The target is formylmethanofuran dehydrogenase from Candidatus Methanoliparales.

Target sequence, possibly a single domain: MKKTDIDEQIQKVEKHHGYLSSGAVLGIPMINYACDLLGCELEDDIFVTVETTNCLPDAIEALTRCRIGNKRLTIRDVGKFAISASKKWDEKGIRVFIDVKKLKNYPVIYDWYMNIRKVPHEEVLPEIMKAWTDILSYREITIEIPSKKKKIIAICEGCGEPYTLEKEDNKEKEKNLCADCSDRTSSNL

Starting minibinder: MTEKEKKAYEELLARFKVLGRLLGLAYEKNGKYYDKDGNEISEEEYFKIFKKYYDEFEEHFKKKYLQ

Structure prediction before any mutation:
């Protein structure tokens, strides 16, 4: 990654996210660190899982080829500011995450991240730019390749719309209801 | 000094160079300098605006890599 690339990466993230947020900027060192550890480039065919809906999905989409629609980007919304990345056809991956022990060396970032006080963007952004990867840790992980279950298209008996379901589920059901129609029926009980 | 330390400094300096634009403090355009409001300022005023951040980045590098 060339040194002028950081300004280009920030501009891509800002444009894609719609504004410059400190959280979206943090995605930049995270994915670059993961790719360095994997020995790959941002534009390579990689898989990324983000563990929050906040900021990180947009940073990954801005900088990589990973998208939810092409199944290279997965959201596991457990409220952690962390990513996991792997190369295609490789069971080995890297998880990069915010390390609270390292955050203590950066009190402004710590206060901002832990919601200790309201920290203005113009106060925390310089600290993020200074710290960069120094607040991150990683670990090697094993990526489990999910089994591909057969899917079928059913017609919802409540609304008449087609929807997808797994073949095993279809055999045991008395009534094919999409999620919306199933929830409405359950709520009326 | 070392290749790792030189690379770390170059990367830190690259991040410093974009910080002024990101914070809307001042900018350079076509060899002229402007404050956050778009008023032309002197080169001396421009570098005074960034002196605090430059000094903080330099000190960070020294503590992190050159102890």
């Amino acid at each position: 990654m060339k040194k002028t690339d950081i300004d280009e990466q920030i501009q891509k993230v800002e444009k894609h996210h719609g504004y410059l947020s400190s959280g979206a900027v943090l995605g930049i060192p995270m994915i670059n660190y993961a790719c360095d550890l994997l020995g790959c480039e941002l534009e390579d065919d990689i898989f990324v899982t983000v563990e929050t809906t906040n900021c990180l999905p947009d940073a990954i989409e801005a900088l990589t080829r990973c998208r939810i629609g092409n199944k290279r980007l997965t959201i596991r919304d457990v409220g952690k500011f962390a990513i996991s990345a792997s190369k295609k056809w490789d069971e080995k991956g890297i998880r990069v995450f915010i390390d609270v022990k390292k955050l203590k060396n950066y009190p402004v970032i710590y206060d901002w991240y832990m919601n200790i006080r309201k920290v203005p963007h113009e106060e925390v952004l310089p600290e993020i730019m200074k710290a960069w990867t120094d607040i991150l840790s990683y670990r090697e992980i094993t990526i489990e390749i999910p089994s591909k279950k057969k899917k079928i298209i059913a017609i919802c008996e409540g609304c008449g719309e087609p929807y997808t379901l797994e073949k095993e589920d279809n055999k045991e059901k008395e009534k094919n209801l999409c999620a919306d129609c199933s929830d409405r029926t359950s709520s009326n009980l | 000094m070392t290749e790792k330390e030189k690379k770390a400094y170059e990367e830190l300096l690259a991040r410093f160079k974009v910080l002024g634009r990101l914070l809307g403090l001042a900018y350079e355009k076509n060899g002229k300098y402007y404050d956050k409001d778009g008023n032309e300022i002197s080169e001396e005023e421009y570098f005074k605006i960034f002196k605090k951040y430059y000094d903080e980045f330099e000190e960070h590098f020294k503590k992190k890599y050159l102890q």

All structures and binding effects are computed rather than measured, and may be mistaken.

## Leu13 to Ile

Binder Leu13, in the first helix, has no stable contact with the target. Predicted affinity improves over the parent, here the starting design, and this mutant becomes the new parent. Ile13 makes no stable contact either. Elsewhere, target Met129 trades its contact with binder Leu22 for one with Leu19, and binder His60 gains a hydrogen bond to target Tyr106. Any benefit is probably indirect.

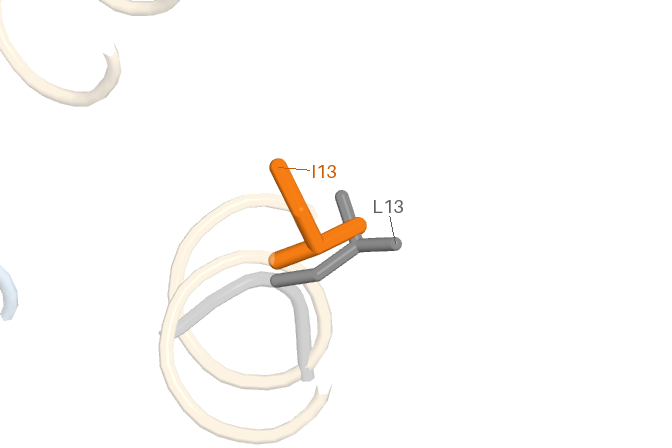
Leu13 to Ile, with the old side chain gray and the new one orange; target residues, blue in close-ups, are too distant to appear. Throughout, dashed lines are the polar contacts of just the one model drawn; the discussion ignores those that don't recur across predictions.

## Phe50 to Asn

Binder Phe50, in the second helix, also lacks a lasting target contact. The mutant is predicted to bind far better than the parent and replaces it. Asn50 stays off the interface, but binder Leu12 now meets target Lys130, binder Arg21 meets target Gln11, and the previous mutant's contact changes reverse. Removing the bulky ring may let the helices settle differently, although the contacts do not explain so large a gain.

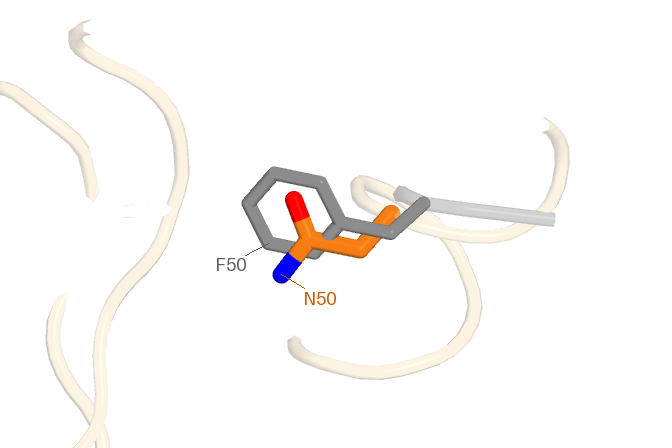
Phe50 to Asn, with no target residue near enough to show.

## Leu22 to Thr

Binder Leu22, in the first helix, rests against a hydrophobic patch formed by target Ile10, Leu20, Leu125 and Met129. The computed binding call is a large loss. Thr22 keeps Leu20 and Leu125 but misses Ile10 and Met129. A shorter, more polar side chain probably covers this patch poorly.

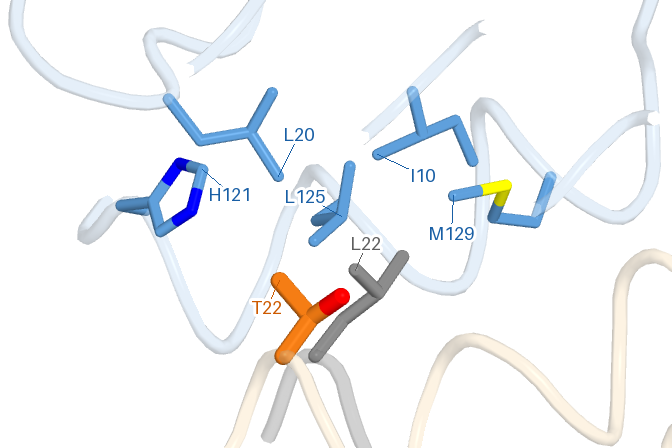
Leu22 to Thr, with target Ile10, Leu20, Leu125 and Met129.

## Leu22 to Phe

This substitution puts an aromatic ring in place of the leucine that spans the same patch. Predicted affinity declines from the parent, though less than with threonine. Phe22 touches target Ile10 and Leu20 but loses Leu125 and Met129, and binder Arg15 loses a hydrogen bond to the target Lys130 backbone. The patch appears to select for shape as well as hydrophobicity.

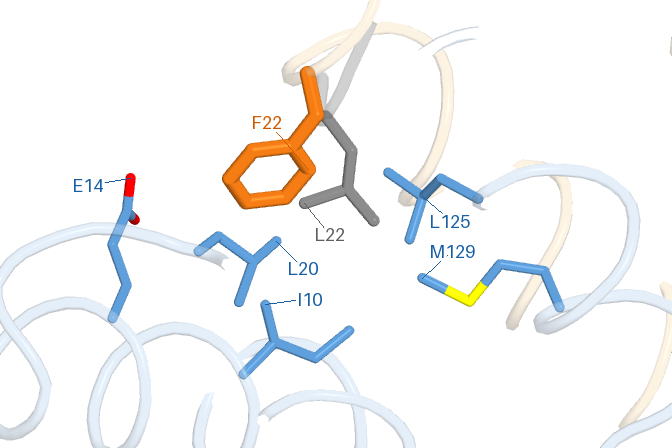
Leu22 to Phe, with target Ile10, Leu20, Leu125 and Met129.

## Arg15 to Ala

In the parent, Arg15 of the first helix lies against target Ile6, Met129 and Trp132 and hydrogen bonds to the backbone of Met129 and Lys130. The mutant's predicted binding is far worse. The complex cannot be modelled reliably, so new contacts cannot be assigned. Alanine has neither arginine's reach nor its side-chain hydrogen bond donors, and both likely help anchor the binder.

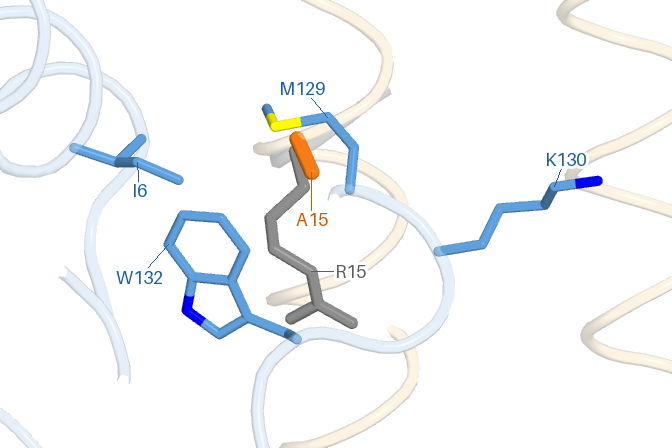
Arg15 to Ala, with target Ile6, Met129, Lys130 and Trp132.

## Leu19 to Tyr

Binder Leu19, in the first helix, sits against target Pro126. The predicted result is a large loss of binding. Tyr19 still touches Pro126, but binder Arg15 loses its bond to the target Lys130 backbone, and binder Val18 leaves target Lys3 while gaining Ile10. The larger ring may shift the helix away from its best fit.

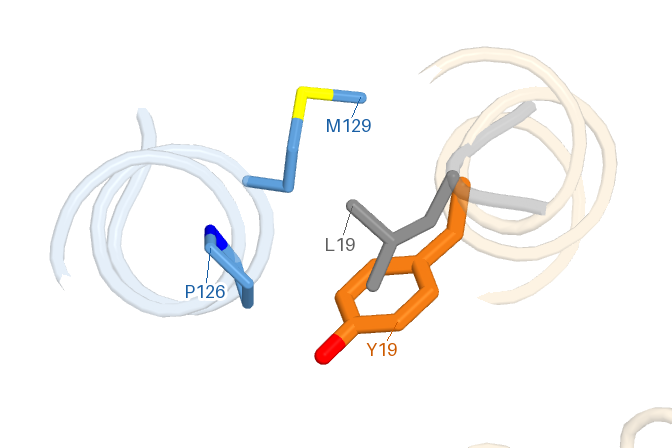
Leu19 to Tyr, with target Pro126 and Met129.

## Glu56 to Tyr

Binder Glu56, in the second helix, lies close to the like charge of target Glu127. Predicted affinity falls far below the parent's. Tyr56 removes the charge pairing and both touches and hydrogen bonds to target Glu127 and Lys130, so the local contacts do not explain the decline. Binder Ala14 and Lys17 lose touch with target Lys3, suggesting that the ring may be accommodated at a cost elsewhere.

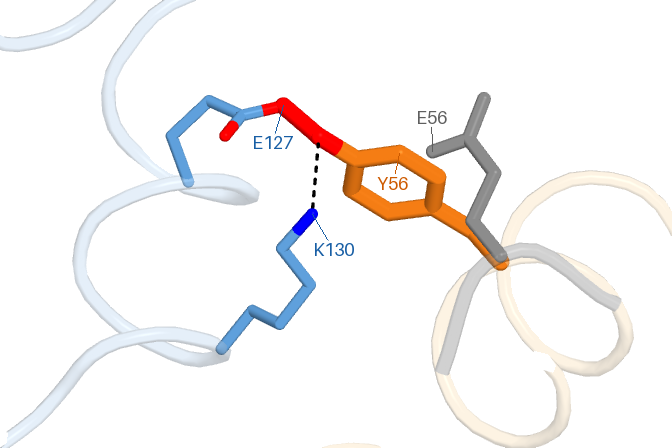
Glu56 to Tyr, with target Glu127 and Lys130.

## His60 to Tyr

Binder His60, in the second helix, contacts target Tyr106 and Lys130. The mutant is predicted to bind about as well as the parent, which is retained. Tyr60 preserves both contacts and adds a hydrogen bond to Tyr106, so either polar ring seems to suit the site. Binder Leu12 leaves target Lys130 here, as in the weaker mutants with reliable models, so that change alone is a poor explanation for their losses.

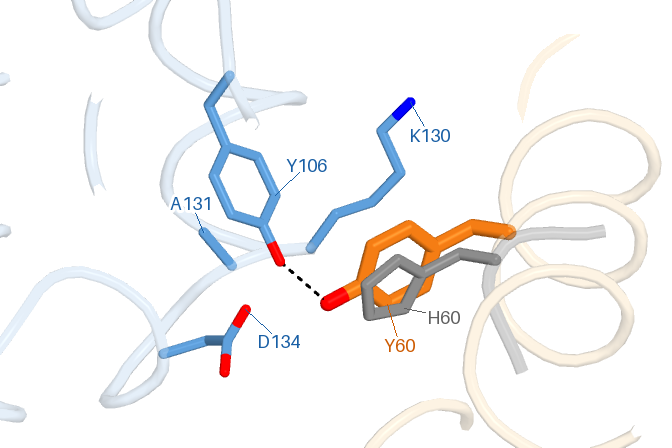
His60 to Tyr, with target Tyr106, Lys130, Ala131 and Asp134.

## Arg15 to Gln

A shorter, neutral amide replaces the binder arginine that contacts target Ile6, Met129, Lys130 and Trp132. The computed binding call is a large loss. Gln15 keeps Trp132 and the hydrogen bond to the Met129 backbone, but loses the nonpolar contacts with Ile6 and Met129 and the bond to Lys130. Partial hydrogen bonding is apparently insufficient without the rest of arginine's fit.

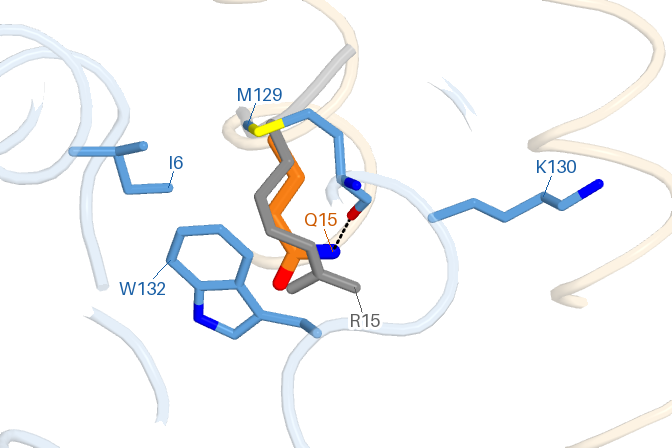
Arg15 to Gln, with target Ile6, Met129, Lys130 and Trp132.

## Glu28 to Phe

Binder Glu28, on the first strand, lies against target Lys3 and holds it through a salt bridge and a backbone hydrogen bond. Predicted affinity declines from the parent. Phe28 has no persistent target contact, and binder Ala14 and Lys17 also part from Lys3. The carboxylate probably helps position this lysine against the binder, which an uncharged ring cannot do in the same way.

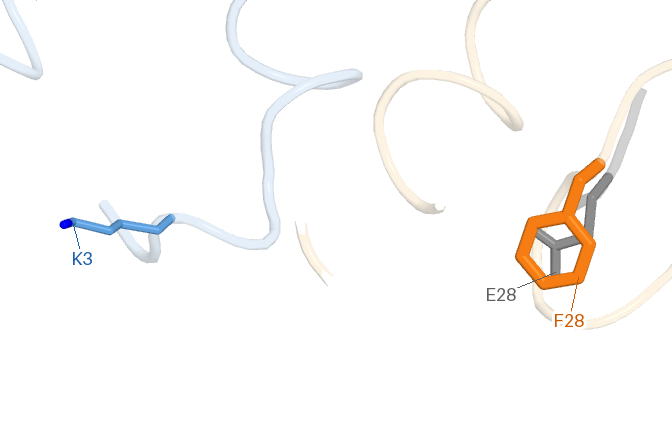
Glu28 to Phe, with target Lys3.

## Arg21 to Glu

Binder Arg21, in the first helix, forms a salt bridge with target Asp7 and touches Gln11. Binding is predicted to be roughly equivalent, and the parent stays. Glu21 sits near the like charge of Asp7 but forms a salt bridge with target Lys3. With both charges available on the target, the new pairing may compensate for the one lost.

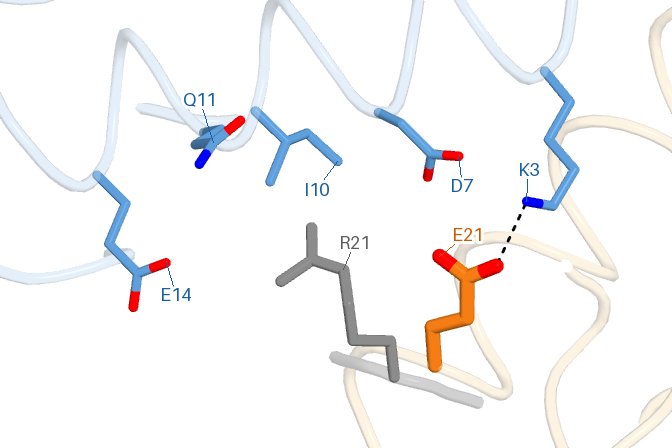
Arg21 to Glu, with target Lys3, Asp7, Ile10, Gln11 and Glu14.

## Arg15 to His

An imidazole ring replaces the binder arginine that lies along target Ile6, Met129 and Trp132 and bonds to the nearby backbone. The predicted result is a loss, though milder than with alanine or glutamine. His15 retains those nonpolar contacts and the hydrogen bond to Met129, but not the bond to Lys130. Combining surface coverage with hydrogen bonding probably makes histidine a partial substitute.

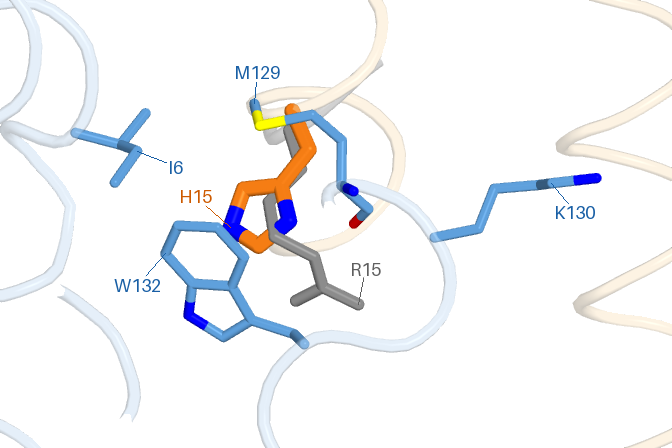
Arg15 to His, with target Ile6, Met129, Lys130 and Trp132.

## Arg15 to Phe

Here a nonpolar ring replaces binder Arg15, which both covers target Ile6, Met129 and Trp132 and donates backbone-directed hydrogen bonds. Predicted affinity drops sharply from the parent. No dependable bound arrangement emerges. Unlike histidine, phenylalanine has no side-chain donor for the target's backbone carbonyls, which suggests that a ring alone is not enough.

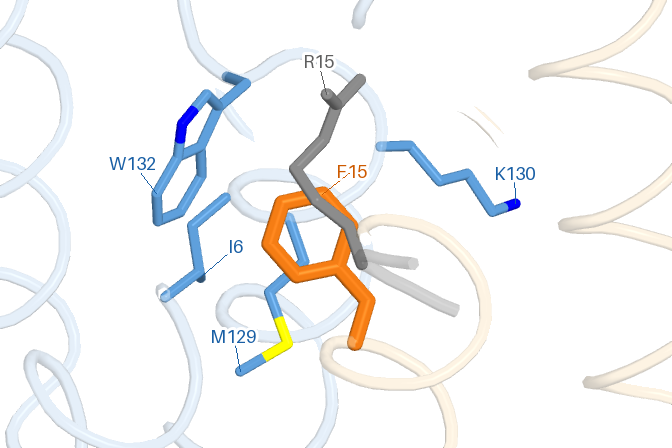
Arg15 to Phe, with target Ile6, Met129, Lys130 and Trp132.

## Phe57 to Tyr

Binder Phe57, in the second helix, rests on target Met129 and Lys130. The mutant's predicted binding is about equal to that of the parent, which is kept. Tyr57 maintains these contacts and adds hydrogen bonds to the backbone of target Pro126 and Lys130. The shared ring probably does most of the work, and the new bonds may only repay the cost of removing the hydroxyl from water.

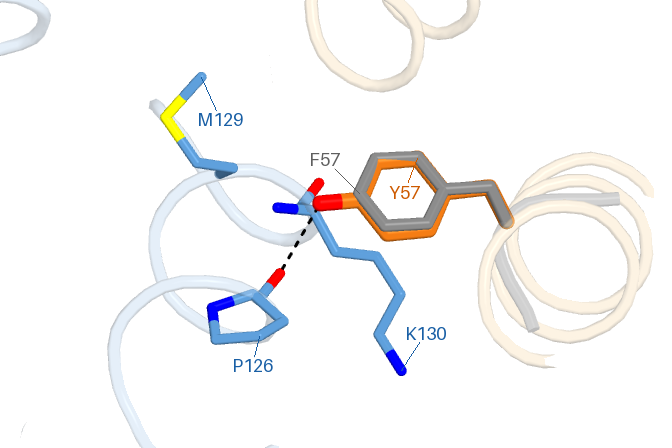
Phe57 to Tyr, with target Pro126, Met129 and Lys130.

## Arg15 to Glu

This substitution reverses the charge of the binder residue that contacts target Ile6, Met129, Lys130 and Trp132. The computed binding call is a large loss. The bound model is too uncertain to give contacts. Glutamate is shorter than arginine, and its carboxylate would likely face backbone carbonyls to which it cannot donate hydrogen bonds.

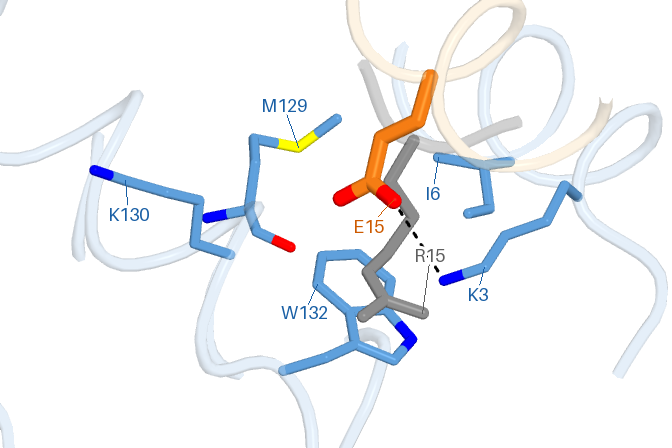
Arg15 to Glu, with target Lys3, Ile6, Met129, Lys130 and Trp132.

## Best design and target preferences

The best design carries Leu13 to Ile and Phe50 to Asn. It is predicted to bind far better than the starting design, with a confidently modelled interface.

Final sequence: MTEKEKKAYEELIARFKVLGRLLGLAYEKNGKYYDKDGNEISEEEYFKINKKYYDEFEEHFKKKYLQ

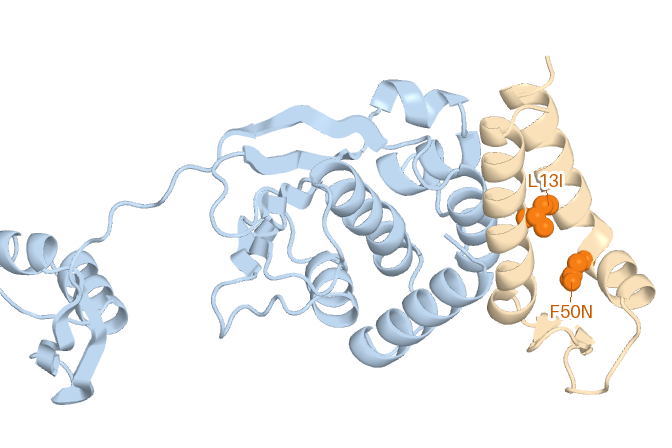
The final complex, with the target pale blue, the binder pale orange and the side chains that differ from the start as orange spheres.

The predictions favor arginine at binder position 15, where it covers target Ile6, Met129 and Trp132 while bonding to the Met129 and Lys130 backbone. They favor leucine at 22 for the patch of target Ile10, Leu20, Leu125 and Met129, leucine at 19 against target Pro126, and glutamate at 28 to pair with target Lys3. Binder position 57 accepts Phe or Tyr, position 60 accepts His or Tyr, and position 21 accepts Arg or Glu. Away from the contact surface, Ile13 and especially Asn50 are preferred.

The predictions argue against replacing Arg15, placing Thr or Phe at 22, and introducing Tyr at 19 or 56 or Phe at 28. The extra hydrogen bonds from tyrosine at 56, 57 or 60 bring no predicted gain, so preserving the existing fit appears to matter more than adding polar contacts.